Side-chain swaps in a minibinder against an HxlR family regulator

The binder covers a mostly helical surface on an HxlR family transcriptional regulator from Cyanobacteriota. Leucine, isoleucine and tryptophan side chains lie on this surface alongside polar residues and short stretches of loop. The binder has 71 residues and meets it with two helices. All structures here are computed rather than measured, as is every verdict on whether a swap strengthens binding, weakens it or leaves it alone.

Target sequence: MPMPHPSNGTKLDCPVHLVLSYIGSKWAILILQELFQGSRRTNEFLSALPGISTKTLTARLRELESYGLVKRTVFPEVPPRVEYSLTAKGREVQPIMAALNQVGQHWLTHSPGDSRSDAPGKRPTTLYGPRSRS

Starting binder: DHNLLKMIRQNRVMIPIFKFMLAILRAQLAMMKAKGASKKSIKKVEKLIRRIKKDIKNMKKELKELEKEAQ

Computed backbone of the complex, before any changes:
């Protein structure tokens, strides 16, 4: 029996493009990485993400909420406690984030400014090159 | 300081990630054109590609400024 589950008026034309538009912000990537660890309050984001302002953080969280990736939960305490967490849709982005992290880590081991500053006296003990002698 | 170095590292990591996303979007665009996707859908992807390219350029500029400040 087929499930009439897709949203009636929200069909996506290009799902790869849509996903990449969600994470096409440095702060969106970093916020999502935090949320894969668990729910977070605003102050926890501010501590984990140096360089972000409260204004920028709030704006990015609202964007992610509007995309349906993040939900904001208000607990009825005094004062109210606000937490952000991933939705089921937000967790579906995790394989893409994992792939991006792998590429980024690989590039860090070959791109950082310290990759070429080997010691000048570094010599292989075994060398042959069929024809690289002069 | 520590926060400056962390910001430098964040930008150094993000630039290759955004370059990888750009490669994915270019592949997506090529597939959409081959499958005869609508001009409207193609323009949306092209607009995102331009935005990602601009963001890479801005991150490279910011990284250069941060590295100068760290010296």
């Amino acid at each position: 029996m087929p499930m009439p589950h897709p949203s009636n008026g929200t069909k996506l034309d290009c799902p790869v493009h849509l996903v990449l538009s969600y994470i096409g912000s440095k702060w969106a990537i970093l916020i999502l990485q935090e949320l894969f660890q668990g729910s977070r309050r605003t102050n926890e984001f501010l501590s984990a993400l140096p360089g972000i302002s409260t204004k920028t953080l709030t704006a990015r969280l609202r964007e992610l909420e509007s995309y349906g990736l993040v939900k904001r939960t208000v607990f009825p305490e005094v004062p109210p406690r606000v937490e952000y967490s991933l939705t089921a849709k937000g967790r579906e982005v995790q394989p893409i984030m994992a792939a991006l992290n792998q590429v980024g880590q690989h590039w860090l081991t070959h791109s950082p400014g310290d990759s070429r500053s080997d010691a000048p006296g570094k010599r292989p003990t075994t060398l042959y090159g069929p024809r690289s002698r002069s | 300081d520590h926060n400056l170095l962390k910001m430098i590292r964040q930008n150094r990591v993000m630039i290759p990630i955004f370059k990888f996303m750009l490669a994915i979007l270019r592949a997506q665009l090529a597939m959409m054109k081959a499958k005869g996707a609508s001009k409207k859908s193609i323009k949306k992807v092209e607009k995102l590609i331009r935005r990602i390219k601009k963001d890479i350029k801005n991150m490279k500029k910011e990284l250069k400024e941060l590295e100068k400040e760290a010296q």

At the start, binder helix 1 makes most of the contacts, running from target Pro50 past Leu30, Ile29 and Leu100 to Leu20 and His17. Helix 2 lies against the target between His17 and Gly24. Each variant is made from, and compared with, the best design so far, called the reference. Swapped residues always belong to the binder.

Variant 1. The swaps are Pro16 to Gln, Phe18 to Val, Val45 to Ser and Leu48 to Ile. Pro16 touches target Trp107, Phe18 covers target Gly24, Ser25 and Ile29, and the other two meet target His17, with Leu48 also reaching target Leu20 and Ser21. Predicted affinity is much lower. No reliable binding pose emerges. Disturbing several nonpolar contacts at once is a likely cause, but no swap can be singled out.

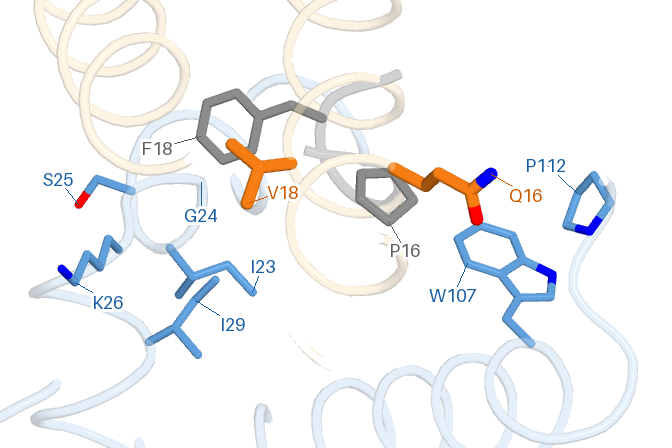
Phe18 to Val and Pro16 to Gln, with old side chains in gray, new ones in orange, and target residues including Gly24, Ile29 and Trp107 in blue. In every panel, a dashed line is a polar contact in that particular model; the text goes by what most predictions agree on, which may be fewer bonds.

Variant 2. Met14 to Trp replaces a flexible side chain resting on target Ile29 and Leu30. The variant has lower predicted affinity. Its placement on the target is uncertain, perhaps because a rigid indole is too large for the space that methionine fills.

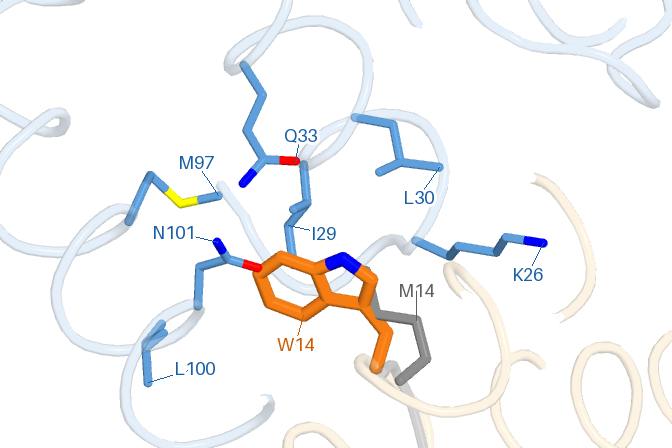
Met14 to Trp, near target Lys26, Ile29 and Leu30.

Variant 3. Phe18 to Tyr adds a hydroxyl to the ring lying over target Gly24, Ser25 and Ile29. Predicted affinity falls sharply. The binder no longer takes a well-defined position. The ring may sit so close to the target that a hydroxyl finds neither room nor a hydrogen-bond partner.

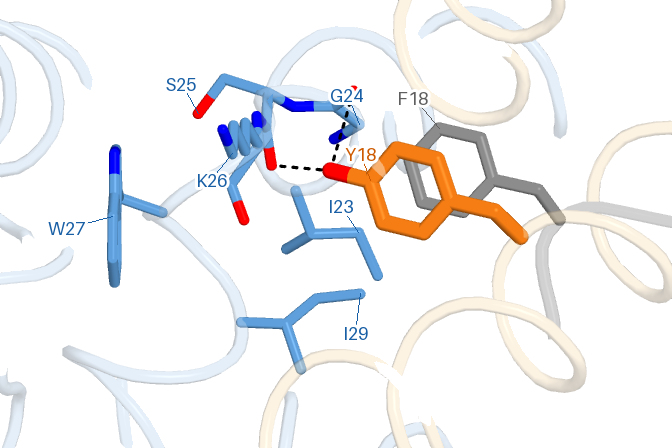
Phe18 to Tyr, beside target Gly24, Ser25 and Ile29.

Variant 4. This variant combines Lys6 to Arg, Asn11 to Gln, Ile17 to Met and Lys19 to Arg. Lys6 rests on target Pro50, Asn11 grazes target Lys26, Ile17 meets target Leu100, and Lys19 has no lasting contact. Predicted affinity is about the same, so the reference stays. The pose shifts: Arg6 hydrogen-bonds to the backbone of target Ser47 and Ala48, and Met17 reaches target Ile29, Leu100 and Asn101. Other contacts form too, while binder Val13 leaves target Leu108. Added contacts need not bring a net gain.

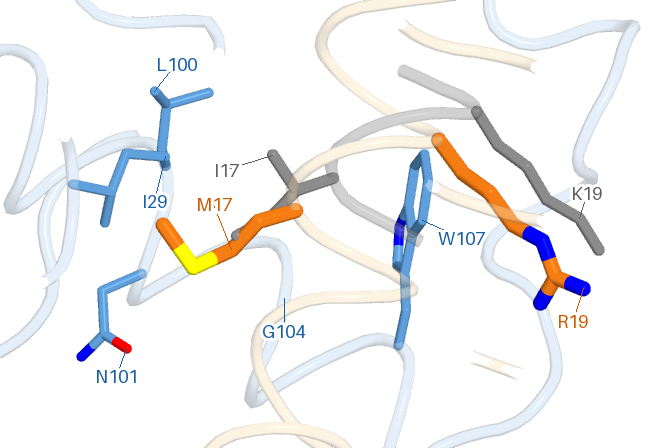
Ile17 to Met and Lys19 to Arg, with target Ile29, Leu100, Asn101 and Trp107.

Variant 5. Arg51 to Asn shortens a helix 2 residue that only brushes target Ser21. There is little change in predicted affinity, and the swap is not kept. Asn51 makes no consistent contact, while binder Phe20 now meets target Trp107. The arginine probably contributes little in this reference.

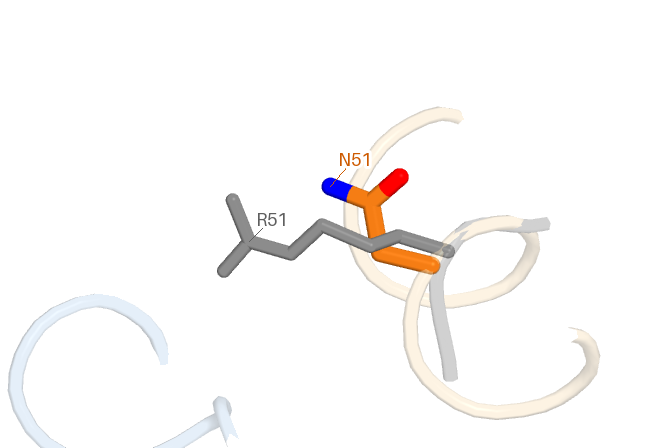
Arg51 to Asn, with the old binder superimposed on the new pose.

Variant 6. Asp55 to His alters a helix 2 residue in marginal contact with target Gly24. Predicted affinity comes out lower. The complex has no dependable pose, and so faint an original contact does not explain the loss.

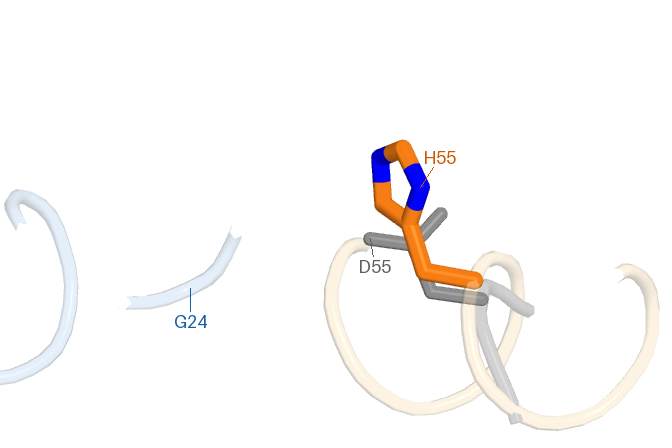
Asp55 to His near target Gly24, with the variant overlaid on the earlier design's pose.

Variant 7. Ile17 to Trp and Leu25 to His come with Lys44 to Ser and Asp55 to Asn. Ile17 touches target Leu100 and Leu25 lies on target His17 and Leu20, while Lys44 and Asp55 skim target His17 and Gly24, respectively. The result is a far lower predicted affinity. The binder cannot be placed with confidence. Crowding at position 17 or buried polarity at position 25 could be responsible, though neither is tested alone.

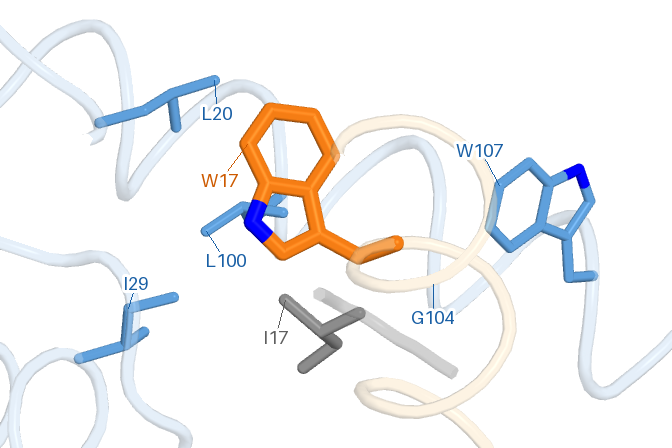
Ile17 to Trp, among target Leu20, Ile29, Leu100 and Trp107.

Variant 8. Phe20 to Val puts a small branched side chain in place of a helix 1 ring with no persistent target contact. Predicted affinity is much higher, and this variant becomes the reference. Val20 nestles against target Leu100, Val103 and Trp107. Binder Pro16 moves from target Trp107 to Gly104, binder Ile17 and Met21 gain target Asn101 and Gly24, respectively, and binder Val13 loses target Leu108. Valine seems to fit a hydrophobic patch where phenylalanine is too bulky to settle, letting the helix seat better.

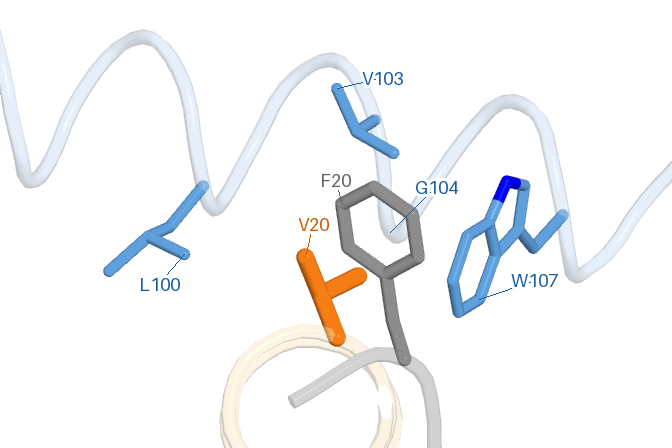
Phe20 to Val, with target Leu100, Val103, Gly104 and Trp107.

Variant 9. Met7 to Val shortens a side chain that spans target Pro50 and Gly51 in the new reference. A large drop in predicted affinity follows. Val7 keeps the proline contact but misses the glycine. Reach along this loop probably matters, and valine's weaker preference for helices may add to the cost.

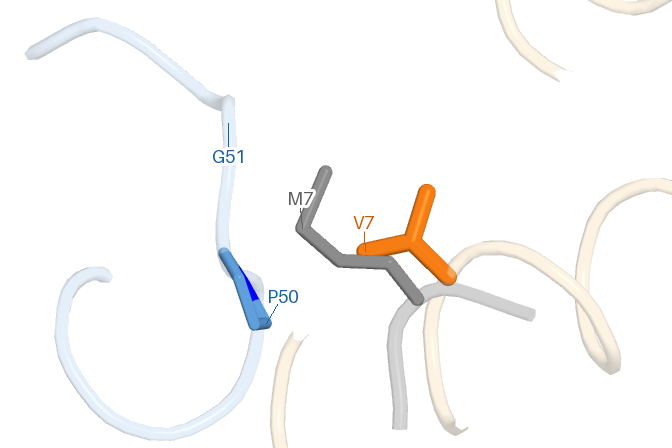
Met7 to Val, next to target Pro50 and Gly51.

Variant 10. Phe18 to Leu removes the ring that now covers target Gly24, Ser25, Lys26 and Ile29. Predicted affinity is far lower. Leu18 only grazes target Ile29, and new contacts from binder Met21 and Leu48 do not compensate. Together with the tyrosine result, this suggests that the site suits a flat, wholly nonpolar ring.

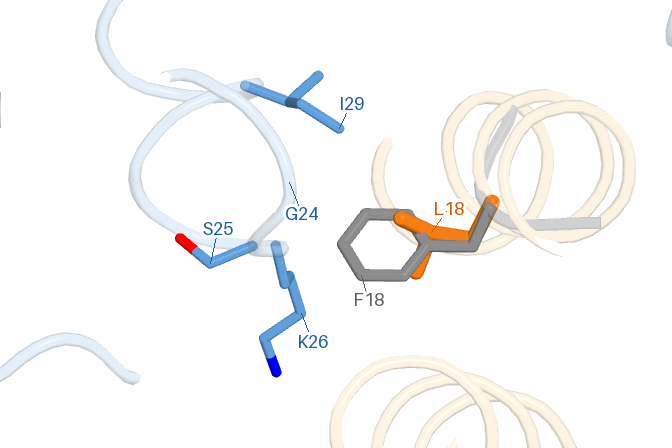
Phe18 to Leu, with target Gly24, Ser25, Lys26 and Ile29.

Variant 11. The swaps are Gln10 to Ile, Met14 to Lys, Val20 to His and Glu62 to Asp. Gln10 touches target Leu30, Met14 meets target Lys26, Ile29 and Leu30, Val20 occupies the patch around target Val103, and Glu62 forms a salt bridge with target Lys26. Predicted affinity drops steeply. No trustworthy pose remains. Plausible causes include a positive charge beside target Lys26 and a polar ring in the valine's place, but their effects cannot be separated.

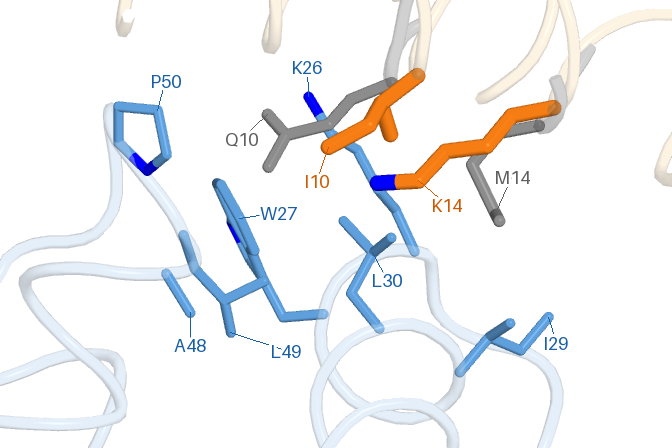
Met14 to Lys and Gln10 to Ile near target Lys26, Ile29 and Leu30, with the variant overlaid on the earlier design's pose.

Variant 12. Gln10 to Glu keeps the shape of a side chain lying on target Leu30 and gives it a negative charge. The variant is much lower in predicted affinity. Glu10 still touches that leucine, while binder Met21 gains target Ile23 and binder Ala23 loses target Trp107. The local contact does not account for the drop, which may reflect the cost of stripping water from a carboxylate against a nonpolar surface.

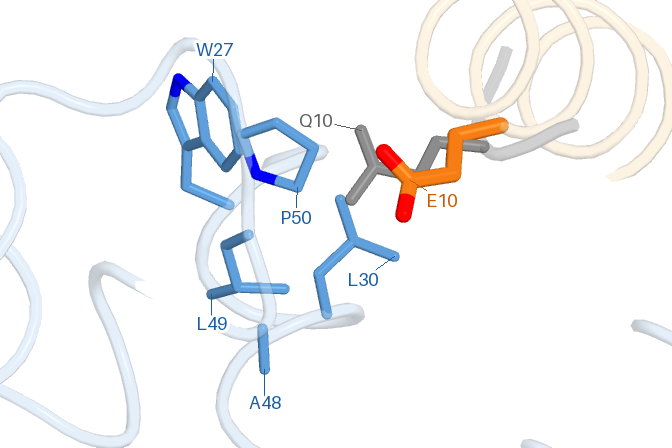
Gln10 to Glu, near target Trp27, Leu30 and Leu49.

Variant 13. Ile24 to Gly accompanies Glu62 to Met, Glu69 to Gln and Ala70 to Gln. Ile24 lightly touches target Val16, Leu20 and Leu100, Glu62 pairs with target Lys26, and the other two have no stable contact. Predicted affinity is far below that of the reference. None of the new residues holds a target contact, and target Trp107 meets binder Pro16 instead of Ala23. The lost salt bridge and a helix loosened by glycine are both candidate causes.

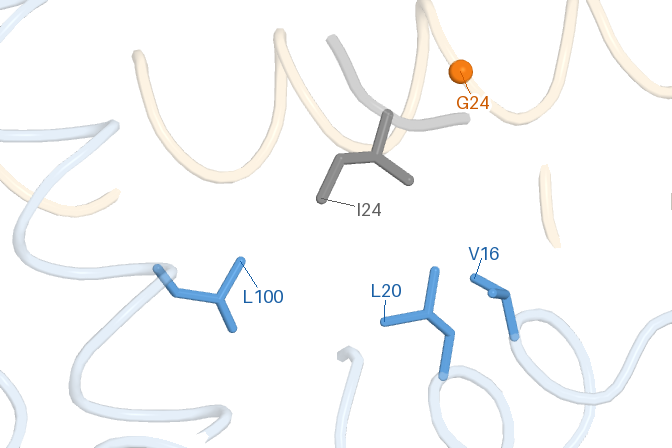
Ile24 to Gly, with target Val16, Leu20 and Leu100.

Variant 14. Met7 to Val is combined with Gln28 to Thr, Val45 to His and Ile52 to Leu. Met7 covers target Pro50 and Gly51, Gln28 touches target Val16, Val45 meets target His17, and Ile52 skims target Gly24. Predicted affinity is lower. Val7 again reaches only the proline. Thr28, His45 and Leu52 touch target Cys14, His17 and Gly24, respectively, and binder Met21 loses that glycine. The drop is smaller than with Met7 to Val alone, so the other swaps may together offset part of it.

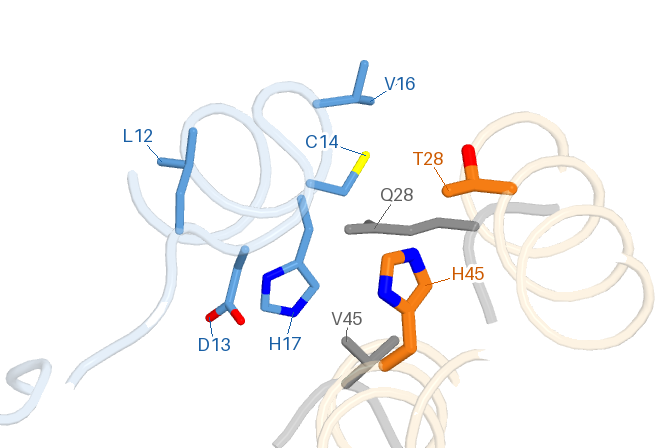
Gln28 to Thr and Val45 to His, near target Cys14, Val16 and His17.

Variant 15. Met14 to Leu changes the side chain lying against target Lys26, Ile29 and Leu30. Predicted affinity is higher, and the swap joins Val20 in the reference. Leu14 touches the same residues, so new partners do not explain the gain. Leucine may fill the space with less flexibility to lose on binding, while avoiding the bulk of tryptophan.

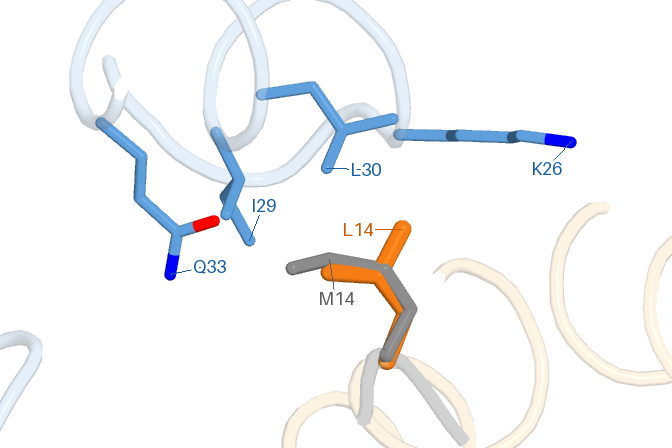
Met14 to Leu, with target Lys26, Ile29, Leu30 and Gln33.

Variant 16. The swaps are Asn3 to Asp, Gln10 to His, Ile17 to Met and Arg51 to Lys. Asn3 touches target Pro50, Gln10 meets target Leu30, Ile17 lies on target Leu100 and Asn101, and Arg51 now hydrogen-bonds to the backbone of target Ser21 and Gly24. Predicted affinity rises, and all four swaps enter the reference. Asp3 stays on the proline, His10 adds target Leu49, and Met17 adds target Ile29. Lys51 keeps only the bond to target Gly24, binder Met21 leaves that glycine, and binder Ser41 loses a hydrogen bond to target Asp13. Broader packing may outweigh these losses, but the credit belongs to the group; Met17 also appears in variant 4, with no net gain.

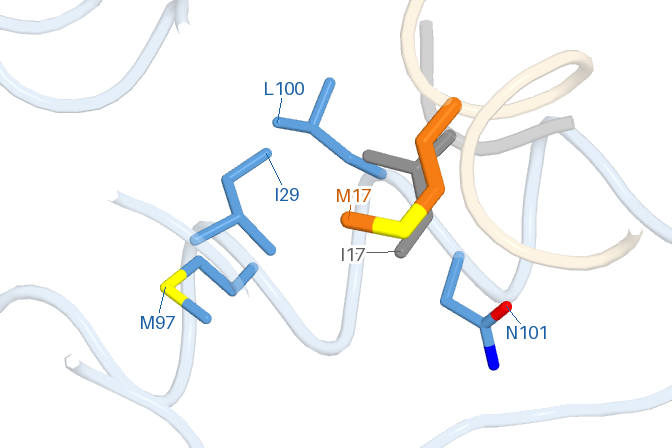
Ile17 to Met, among target Ile29, Met97, Leu100 and Asn101.

Variant 17. Glu67 to Arg reverses a charge near the end of helix 2, at a position with no sustained target contact. Predicted affinity is essentially unchanged, and the reference stands. Arg67 does not engage the target either, which probably explains the tolerance.

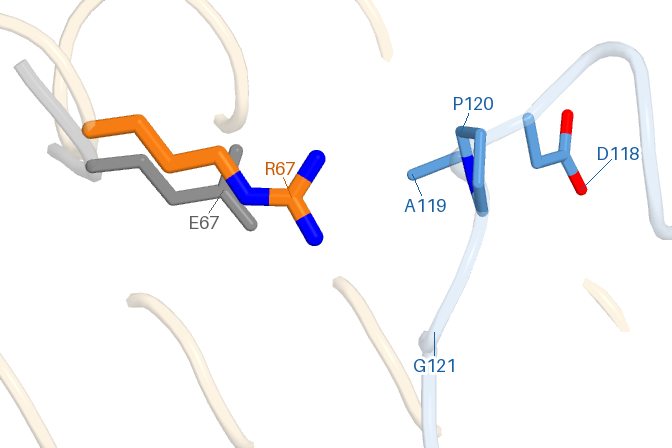
Glu67 to Arg, with target Asp118, Ala119, Pro120 and Gly121.

The best design overall is variant 16, with a much higher predicted affinity than the start. It carries Asn3 to Asp, Gln10 to His, Met14 to Leu, Ile17 to Met, Phe20 to Val and Arg51 to Lys, and its interface is modelled with confidence.

Final binder: DHDLLKMIRHNRVLIPMFKVMLAILRAQLAMMKAKGASKKSIKKVEKLIRKIKKDIKNMKKELKELEKEAQ

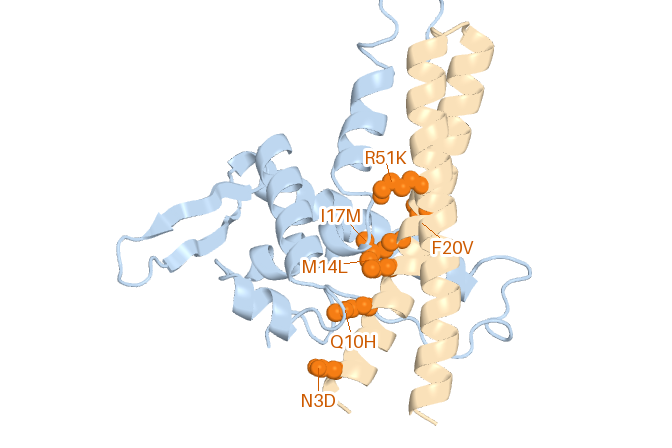
The whole final complex, with the target in pale blue, the binder in pale orange and the side chains that differ from the start as orange spheres.

The predictions favor a binder whose first helix presents a closely fitted nonpolar face. The clearest preferences are a small hydrophobic residue at position 20 against target Leu100, Val103 and Trp107, leucine at 14 against target Ile29 and Leu30, and phenylalanine at 18 over target Gly24 and Ser25. Position 7 does better with methionine than with valine beside target Pro50.

With support only from combined swaps, the predictions also favor histidine at binder position 10, methionine at 17, and nonpolar residues at 24 and 25 against target Leu20. On the same footing, helix 2 offers Val45 and Leu48 to target His17, a hydrogen-bond donor at 51 to the backbone of target Gly24, and Glu62 to target Lys26.

The swaps to avoid, by these predictions, are large rings at binder positions 14 and 20, a negative charge at 10, histidine at 55, and either removing the ring at 18 or adding a hydroxyl to it.